# Side-chain edits in a minibinder for ribosomal protein uL23

The surface that the binder covers on bacterial uL23, a protein of the large ribosomal subunit, combines an N-terminal helix, the extended stretch that follows it, and a phenylalanine-bearing turn leading into the C-terminal tail. An 82-residue minibinder lays two helices across it.

Target sequence: MKLMAYDIIVRPVITEKSSRMMEMNKYTFEVHPQANKSEILHAVETVFKVKVQSVHTAKVHSKPKRMGMAVGKSRAWKKAIVTVADGQKIEFFEGAGA

Starting binder sequence: SEEELEELIERYQRIAEDIQRKIKRQQARIKRLRKEGASKREIRKALEALQRYWDLYFRVMRVKHRLEQALEELRRERERQQ

Co-folded model of the target and the binder:
């Protein structure tokens, strides 16, 4: 694998929805668009020292948005929702959950 | 040079630790806001601030990781030349 773990995991994503999902051991990340589920699983296990049960990915499509008087587009990106094994949690996200 | 890479890695590690402390402080603040019954708008703003610290932390760690890879490659090159 040529992409390193911190290239695969672009950033954690925190929203009201992702915060609620943390109660179910589900964590949301922006990931590299070329990363597959196996690469994402390995990267999360490497960075956070946890066992990953499953990975779900989805593309977040570009959408029109207002930029003052002009209309632009939001950036498209790839989302991963990672389920961590029962009894484990990612300490980095402590306090962000609902 | 190897020494320059080591110094940069250490510097980035210290920056990451500073950001991590800010993340922990913000997490504690969010817990207090939820316990005090703060509005959903106040919680959302606090989560947005936490998100910015997380973005910065990951940006810093990415640079540090790339420096660590560069150092490892430099050390491998020297081993091959022995």
């Amino acid at each position: 694998m040529k992409l390193m773990a911190y290239d695969i995991i672009v950033r954690p994503v925190i929203t009201e929805k992702s915060s609620r999902m943390m109660e179910m051991n589900k964590y949301t990340f922006e990931v590299h668009p070329q990363a597959n589920k196996s690469e994402i699983l390995h990267a999360v296990e490497t960075v956070f020292k946890v066992k990953v049960q499953s990975v779900h990915t989805a593309k977040v499509h570009s959408k029109p948005k207002r930029m003052g008087m002009a209309v632009g587009k939001s950036r498209a990106w790839k989302k991963a929702i990672v389920t961590v094994a029962d009894g484990q949690k990612i300490e980095f996200f402590e306090g962000a959950g609902a | 040079s190897e020494e320059e890479l080591e110094e940069l890695i250490e510097r980035y590690q210290r920056i990451a630790e500073d950001i991590q402390r800010k993340i922990k402080r913000q997490q504690a603040r969010i817990k207090r806001l939820r316990k005090e019954g703060a509005s959903k708008r106040e919680i959302r703003k606090a989560l947005e601030a936490l998100q910015r610290y997380w973005d910065l932390y990951f940006r810093v760690m990415r640079v540090k990781h790339r420096l660590e890879q560069a150092l490892e490659e430099l050390r491998r090159e020297r081993e091959r030349q022995q």

All structures and binding effects described here, however plausible, are computed predictions rather than measurements. Each design is compared with the parent, the best design up to that point, and edit positions always refer to the binder.

## Helix 2 and its flanking contacts

The first design changes F to A at position 58, where the helix 2 phenylalanine packs against target Y6, I9, R11, P12, F48 and F92. There is reason to expect much weaker binding. Alanine only grazes target V10, probably leaving a largely hydrophobic hollow unfilled, and the starting design remains the parent.

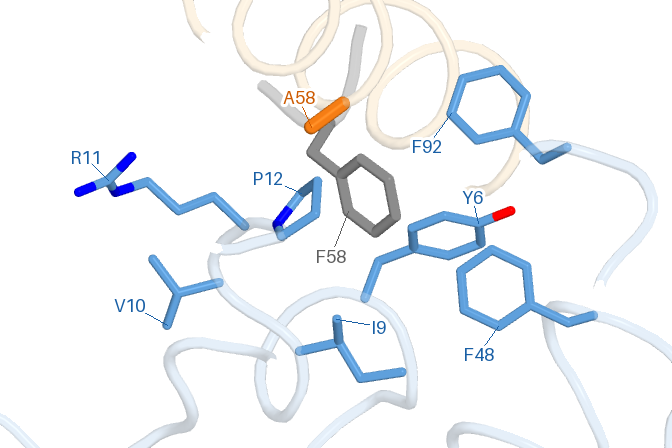
F to A at position 58 near target Y6, P12, F48 and F92, with the old side chain gray, the new one orange and target residues blue. Throughout, dashed lines are the polar contacts of just the one model drawn; the text follows the consensus of the predictions, so the two can differ.

Q to L at position 51 replaces a glutamine that hydrogen bonds to the backbone of target P12 and I14 and packs on I14. The edit likely makes a looser binder and is not kept. Leucine still touches I14, but its side chain cannot hydrogen bond, which plausibly explains the loss.

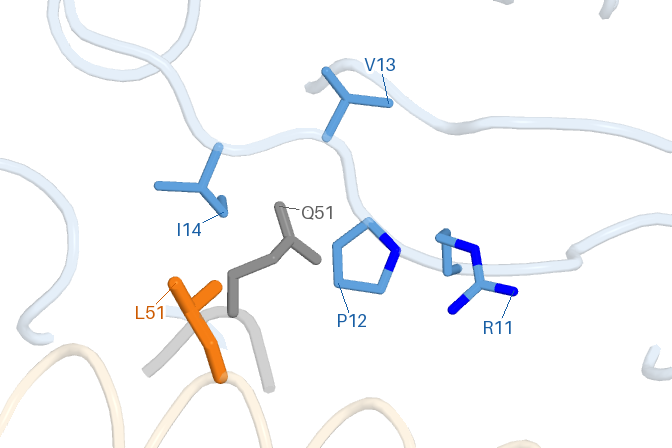
Q to L at position 51, beside target P12 and I14.

The next design pairs Q to W at position 51 with Y to F at position 57, where tyrosine rests on target F92. The pair compromises predicted affinity and is set aside. Both new rings retain the packing, but position 51 loses its backbone bonds and binder D55 its salt bridge to target R11. These losses are likely causes, although neither edit is isolated.

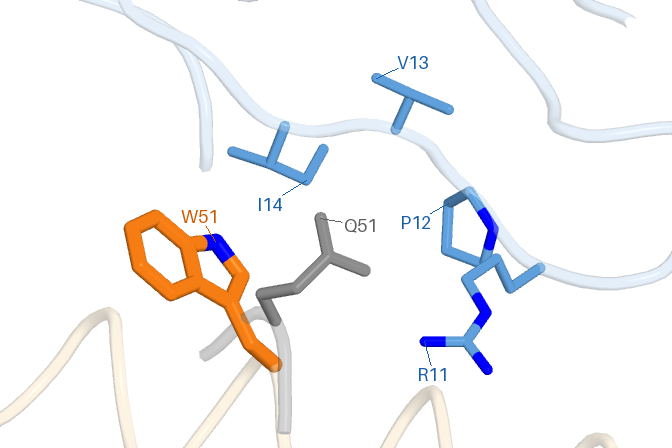
Q to W at position 51, beside target R11, P12 and I14.

R to M at position 34 accompanies R to W at position 66. The former arginine brushes the target tail from G95 to A98, and the latter forms a salt bridge with target D7. This design is predicted to preserve affinity, so the parent stands. Methionine makes no lasting contact and tryptophan scarcely reaches D7, suggesting that the salt bridge is dispensable here.

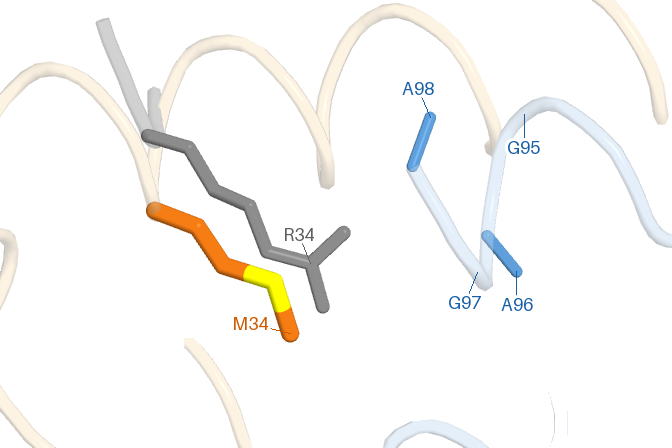
R to M at position 34, near target G95 to A98.

L to G at position 47 removes a side chain lying on target I14, while F to M at position 58 replaces the ring in the hollow. Predicted binding falls far below the parent's, and both edits are dropped. Glycine loses contact, and methionine packs only on target Y6 and I9. Incomplete filling would agree with the alanine result, though glycine may also destabilize the helix.

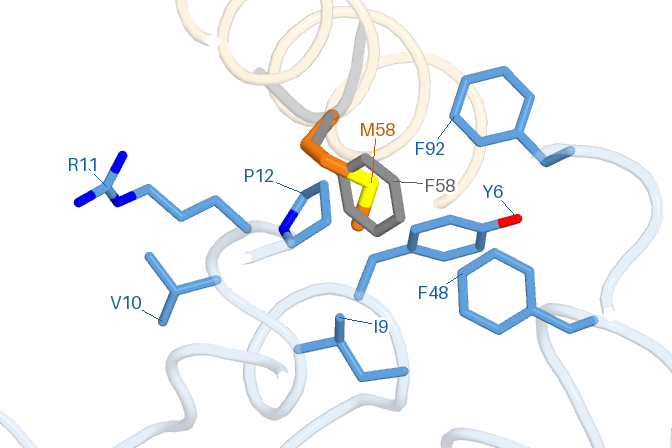
F to M at position 58, among target Y6, I9, P12, F48 and F92.

Q to Y at position 51 again replaces the amide bonded to target P12 and I14. Weaker binding is expected, and the edit is discarded. Tyrosine packs on I14 without those bonds, and the binder shifts. Its distant hydroxyl apparently cannot stand in for the amide.

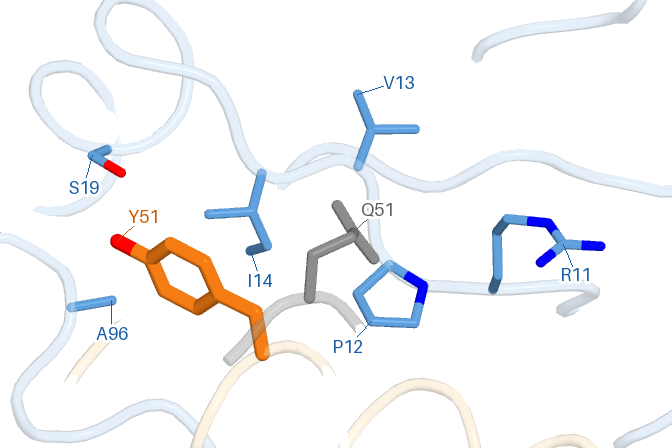
Q to Y at position 51, beside target P12 and I14.

## Around target F92, Y6 and I14

I to V at position 23 shortens a helix 1 residue that packs on target F92. This likely makes a tighter binder, and the design becomes the parent. Valine has only marginal contact with F92, so the contacts do not explain the gain.

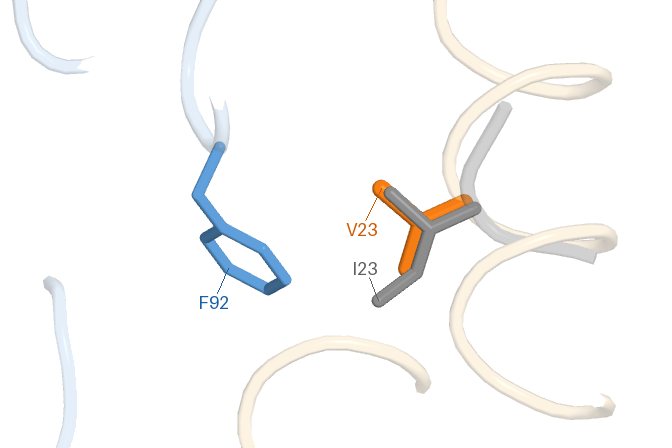
I to V at position 23, beside target F92.

R to Y at position 62 replaces an arginine that packs on target Y6 and hydrogen bonds to the backbone of Y6 and V10. The edit lowers predicted affinity and is not retained. Tyrosine keeps the packing and bonds to target D7 instead, seemingly a poor exchange for a guanidinium group that can bridge backbone carbonyls.

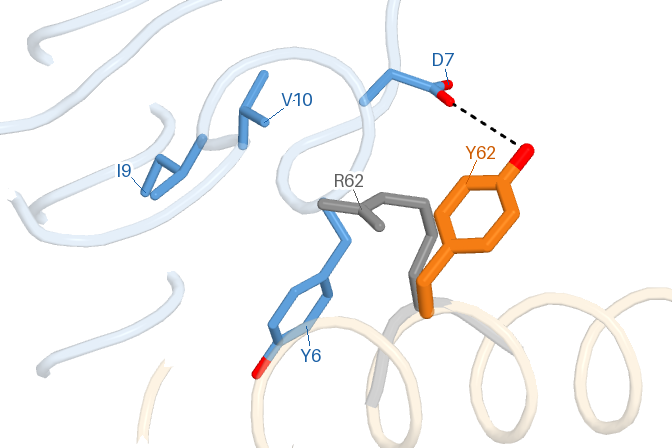
R to Y at position 62, near target Y6, D7 and V10.

W to F at position 54 trims a ring that touches target P12, I14, M22, F92, F93 and A96. Affinity is predicted to be about unchanged, and the parent stays. Phenylalanine loses M22 and A96 but keeps the rest, so the full reach of the indole appears unnecessary.

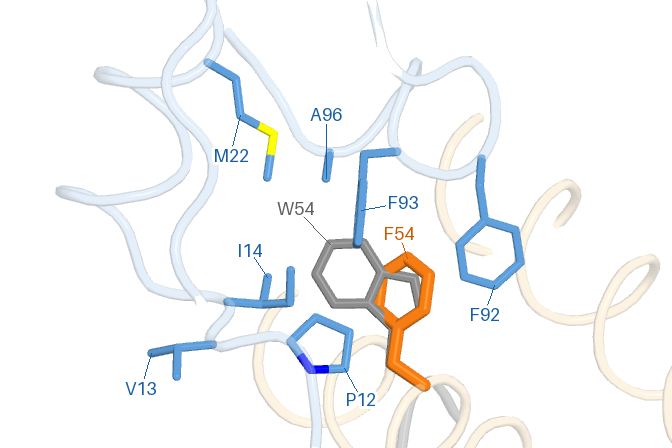
W to F at position 54, among target P12, I14, F92 and F93.

Q to F at position 20 is combined with L to K at position 50. In this parent the old residues lightly touch target F92 and A96, respectively. Modelled binding is weaker, and neither edit is kept. The new ring packs on F92 while binder Y57 loses that contact, and lysine skims target I14. Competition for F92 or a charge beside a nonpolar surface could be responsible.

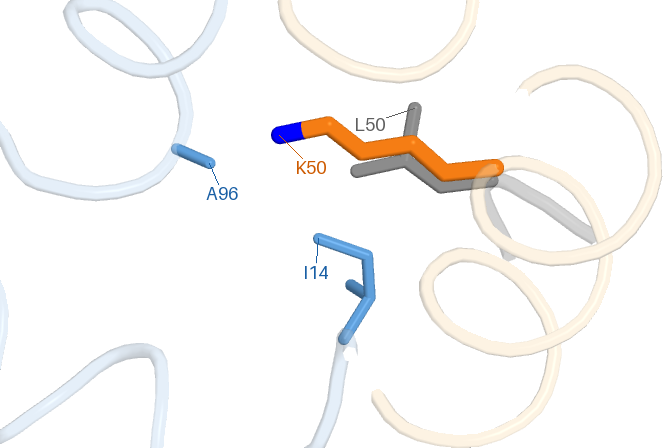
L to K at position 50, near target I14 and A96.

Q to M at position 51 removes an amide that, in this parent, bonds to target R11 as well as the P12 and I14 backbone. There is reason to expect far weaker binding, and glutamine stays. Methionine has a similar size and still packs on I14, which points to hydrogen bonding as the missing property.

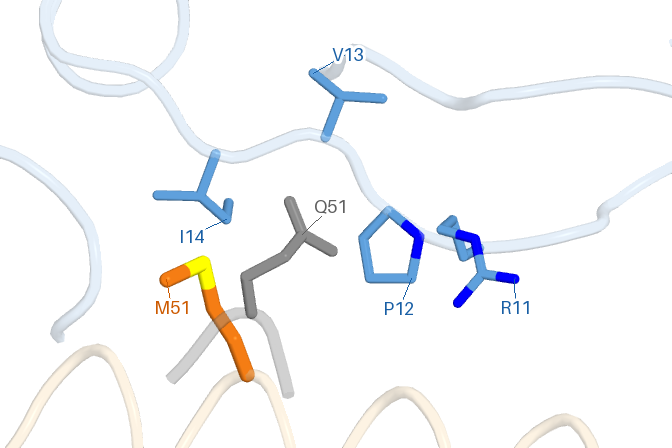
Q to M at position 51, beside target R11, P12 and I14.

## The target's termini and extended stretch

One design joins Q to K at position 27 with H to F at position 65. The glutamine bonds to the backbone of target E94 and packs on G95, while the histidine lies on target M4 and Y6. The pair likely loosens binding and is dropped. Phenylalanine keeps the histidine's contacts, whereas lysine packs on target F93 and E94 without the backbone bond, a possible but unisolated cause.

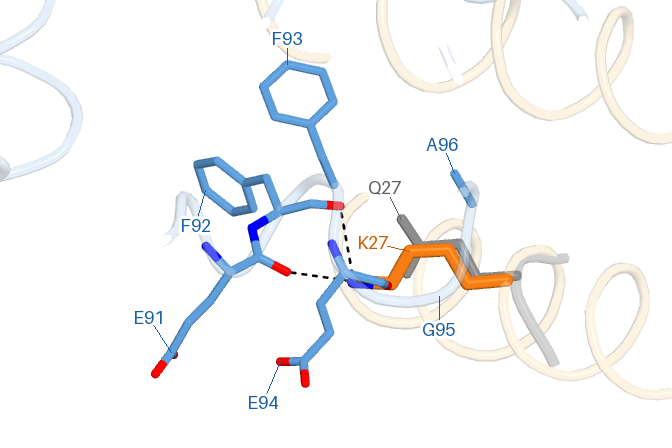
Q to K at position 27, beside target F93, E94 and G95.

Q to R at position 51 removes the bonds to target R11, P12 and I14, and comes with M to L at position 61, a site touching target Y6. The edits sharply compromise predicted affinity and are not adopted. Leucine still meets Y6, but arginine merely packs on I14, the binder moves, and its D55 salt bridge disappears. Lost hydrogen bonds, perhaps compounded by positive charge near R11, are the likeliest explanation.

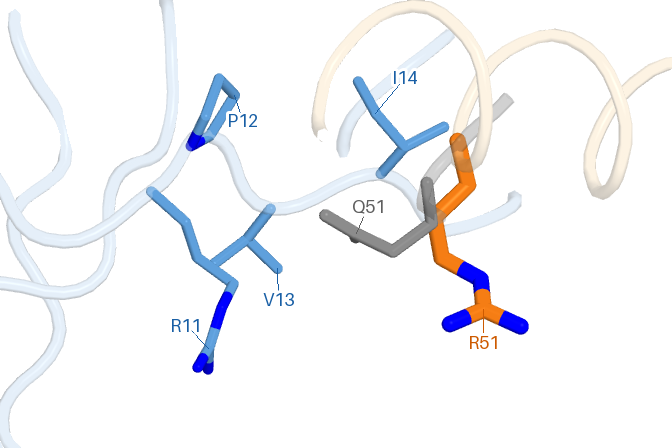
Q to R at position 51, beside target R11, P12 and I14.

Q to N at position 27 shortens the amide bonded to target E94, and H to E at position 65 replaces the ring on target M4 and Y6. Together they are predicted to enhance affinity, and both enter the new parent. Asparagine bonds to the backbone of target F92 and E94. Glutamate retains the packing and adds backbone bonds to target A5 and Y6, despite the nearby negative charge of D7. Either edit could supply the gain.

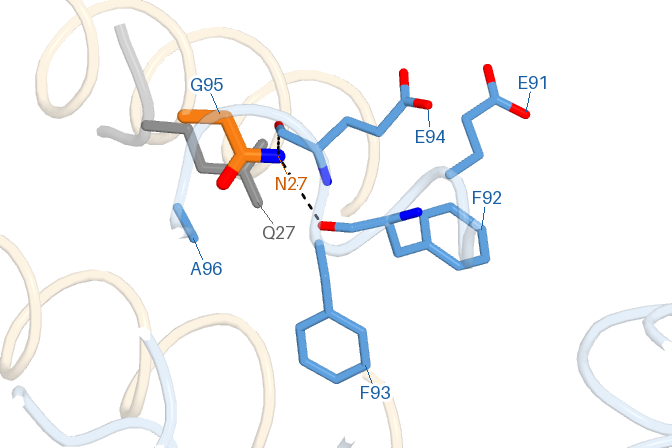
Q to N at position 27, beside target F92, E94 and G95.

Q to Y at position 51 is next made in this parent, whose glutamine still bonds to the target P12 and I14 backbone. Computed binding is far weaker, so the parent is unchanged. Tyrosine again offers only packing on I14, and binder N27 loses its bond to target E94, suggesting that the disturbance spreads to helix 1.

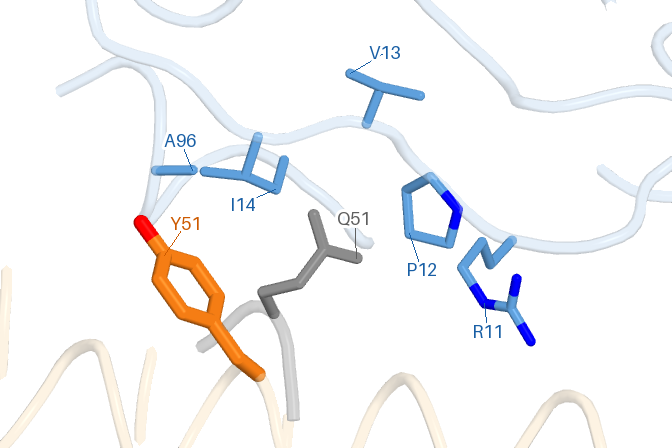
Q to Y at position 51, near target P12, I14 and A96.

W to S at position 54 removes the ring now lying on target P12, I14, F92 and F93. Stronger binding is expected, and this design becomes the parent. Serine touches only P12 and F92, but binder I30, K31 and F58 gain packing on target A96, G95 and F92, respectively. Removing the ring, which phenylalanine largely preserves, may let these neighbors settle closer.

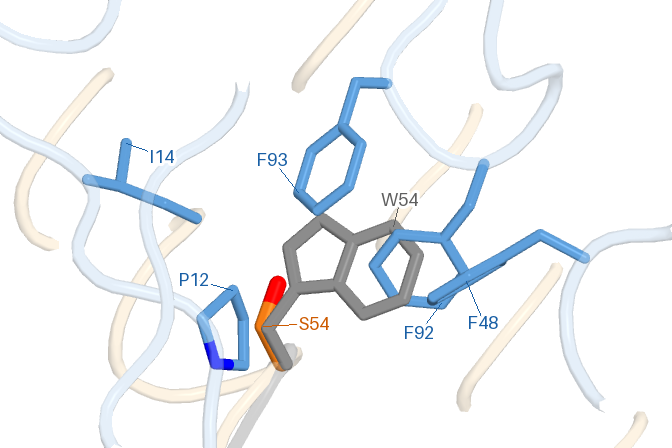
W to S at position 54, near target P12, I14, F92 and F93.

V to I at position 23, beside target F92, is paired with E to Q at position 65, where glutamate packs on target M4 and Y6 and bonds to the A5 and Y6 backbone. The design is likely neither tighter nor looser, and the parent stands. Isoleucine packs on F92, while glutamine keeps the packing and the Y6 bond and trades A5 for target D7. The effects may be small or may cancel.

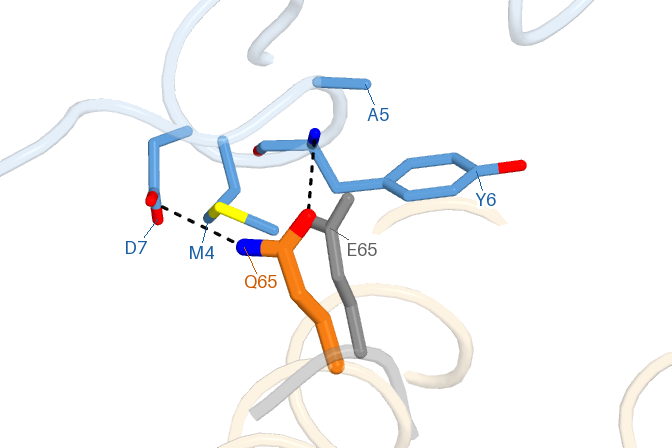
E to Q at position 65, beside target A5, Y6 and D7.

E to M at position 65 removes the same backbone-bonded carboxylate, with no other edit. It spares predicted affinity and does not displace the parent. Methionine keeps only the packing on target M4 and Y6, so the glutamate's bonds may add little once its proximity to D7 is allowed for.

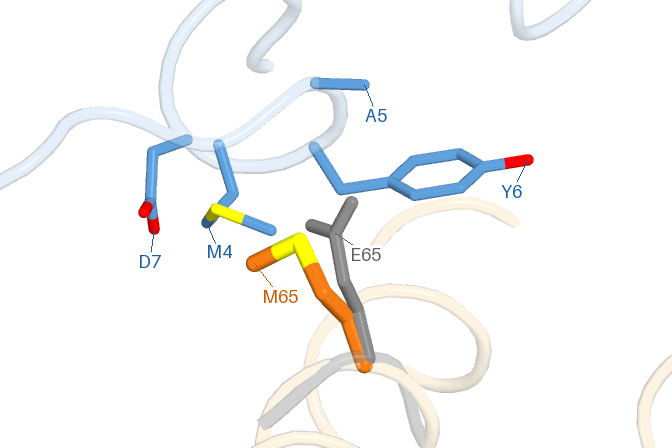
E to M at position 65, beside target M4, Y6 and D7.

## The interface as a whole

The best design carries I to V at position 23, Q to N at position 27, W to S at position 54 and H to E at position 65. Its interface is modelled with confidence, and it is predicted to bind much better than the starting design.

Final binder sequence: SEEELEELIERYQRIAEDIQRKVKRQNARIKRLRKEGASKREIRKALEALQRYSDLYFRVMRVKERLEQALEELRRERERQQ

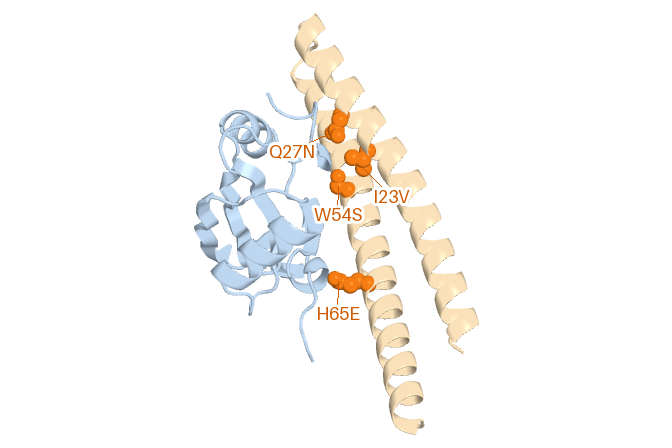
The final complex, with the target pale blue, the binder pale orange and side chains that differ from the start as orange spheres.

The predictions favor a binder that fills the hollow between target Y6, P12, F48 and F92 with phenylalanine at position 58 and satisfies exposed target backbone with polar side chains. Glutamine at position 51 serves P12 and I14, and arginine at position 62 serves Y6 and V10. Asparagine at position 27 suits F92 and E94, although its contribution is not isolated.

Elsewhere, the predictions favor modest size, with serine over tryptophan at position 54 and, less certainly, valine at position 23. Position 65 accepts glutamate or methionine against target M4 and Y6, and the salt bridge from position 66 appears optional. The edits to avoid are those that shrink the ring at position 58 or trade the backbone hydrogen bonds at positions 51 and 62 for hydrophobic or aromatic bulk.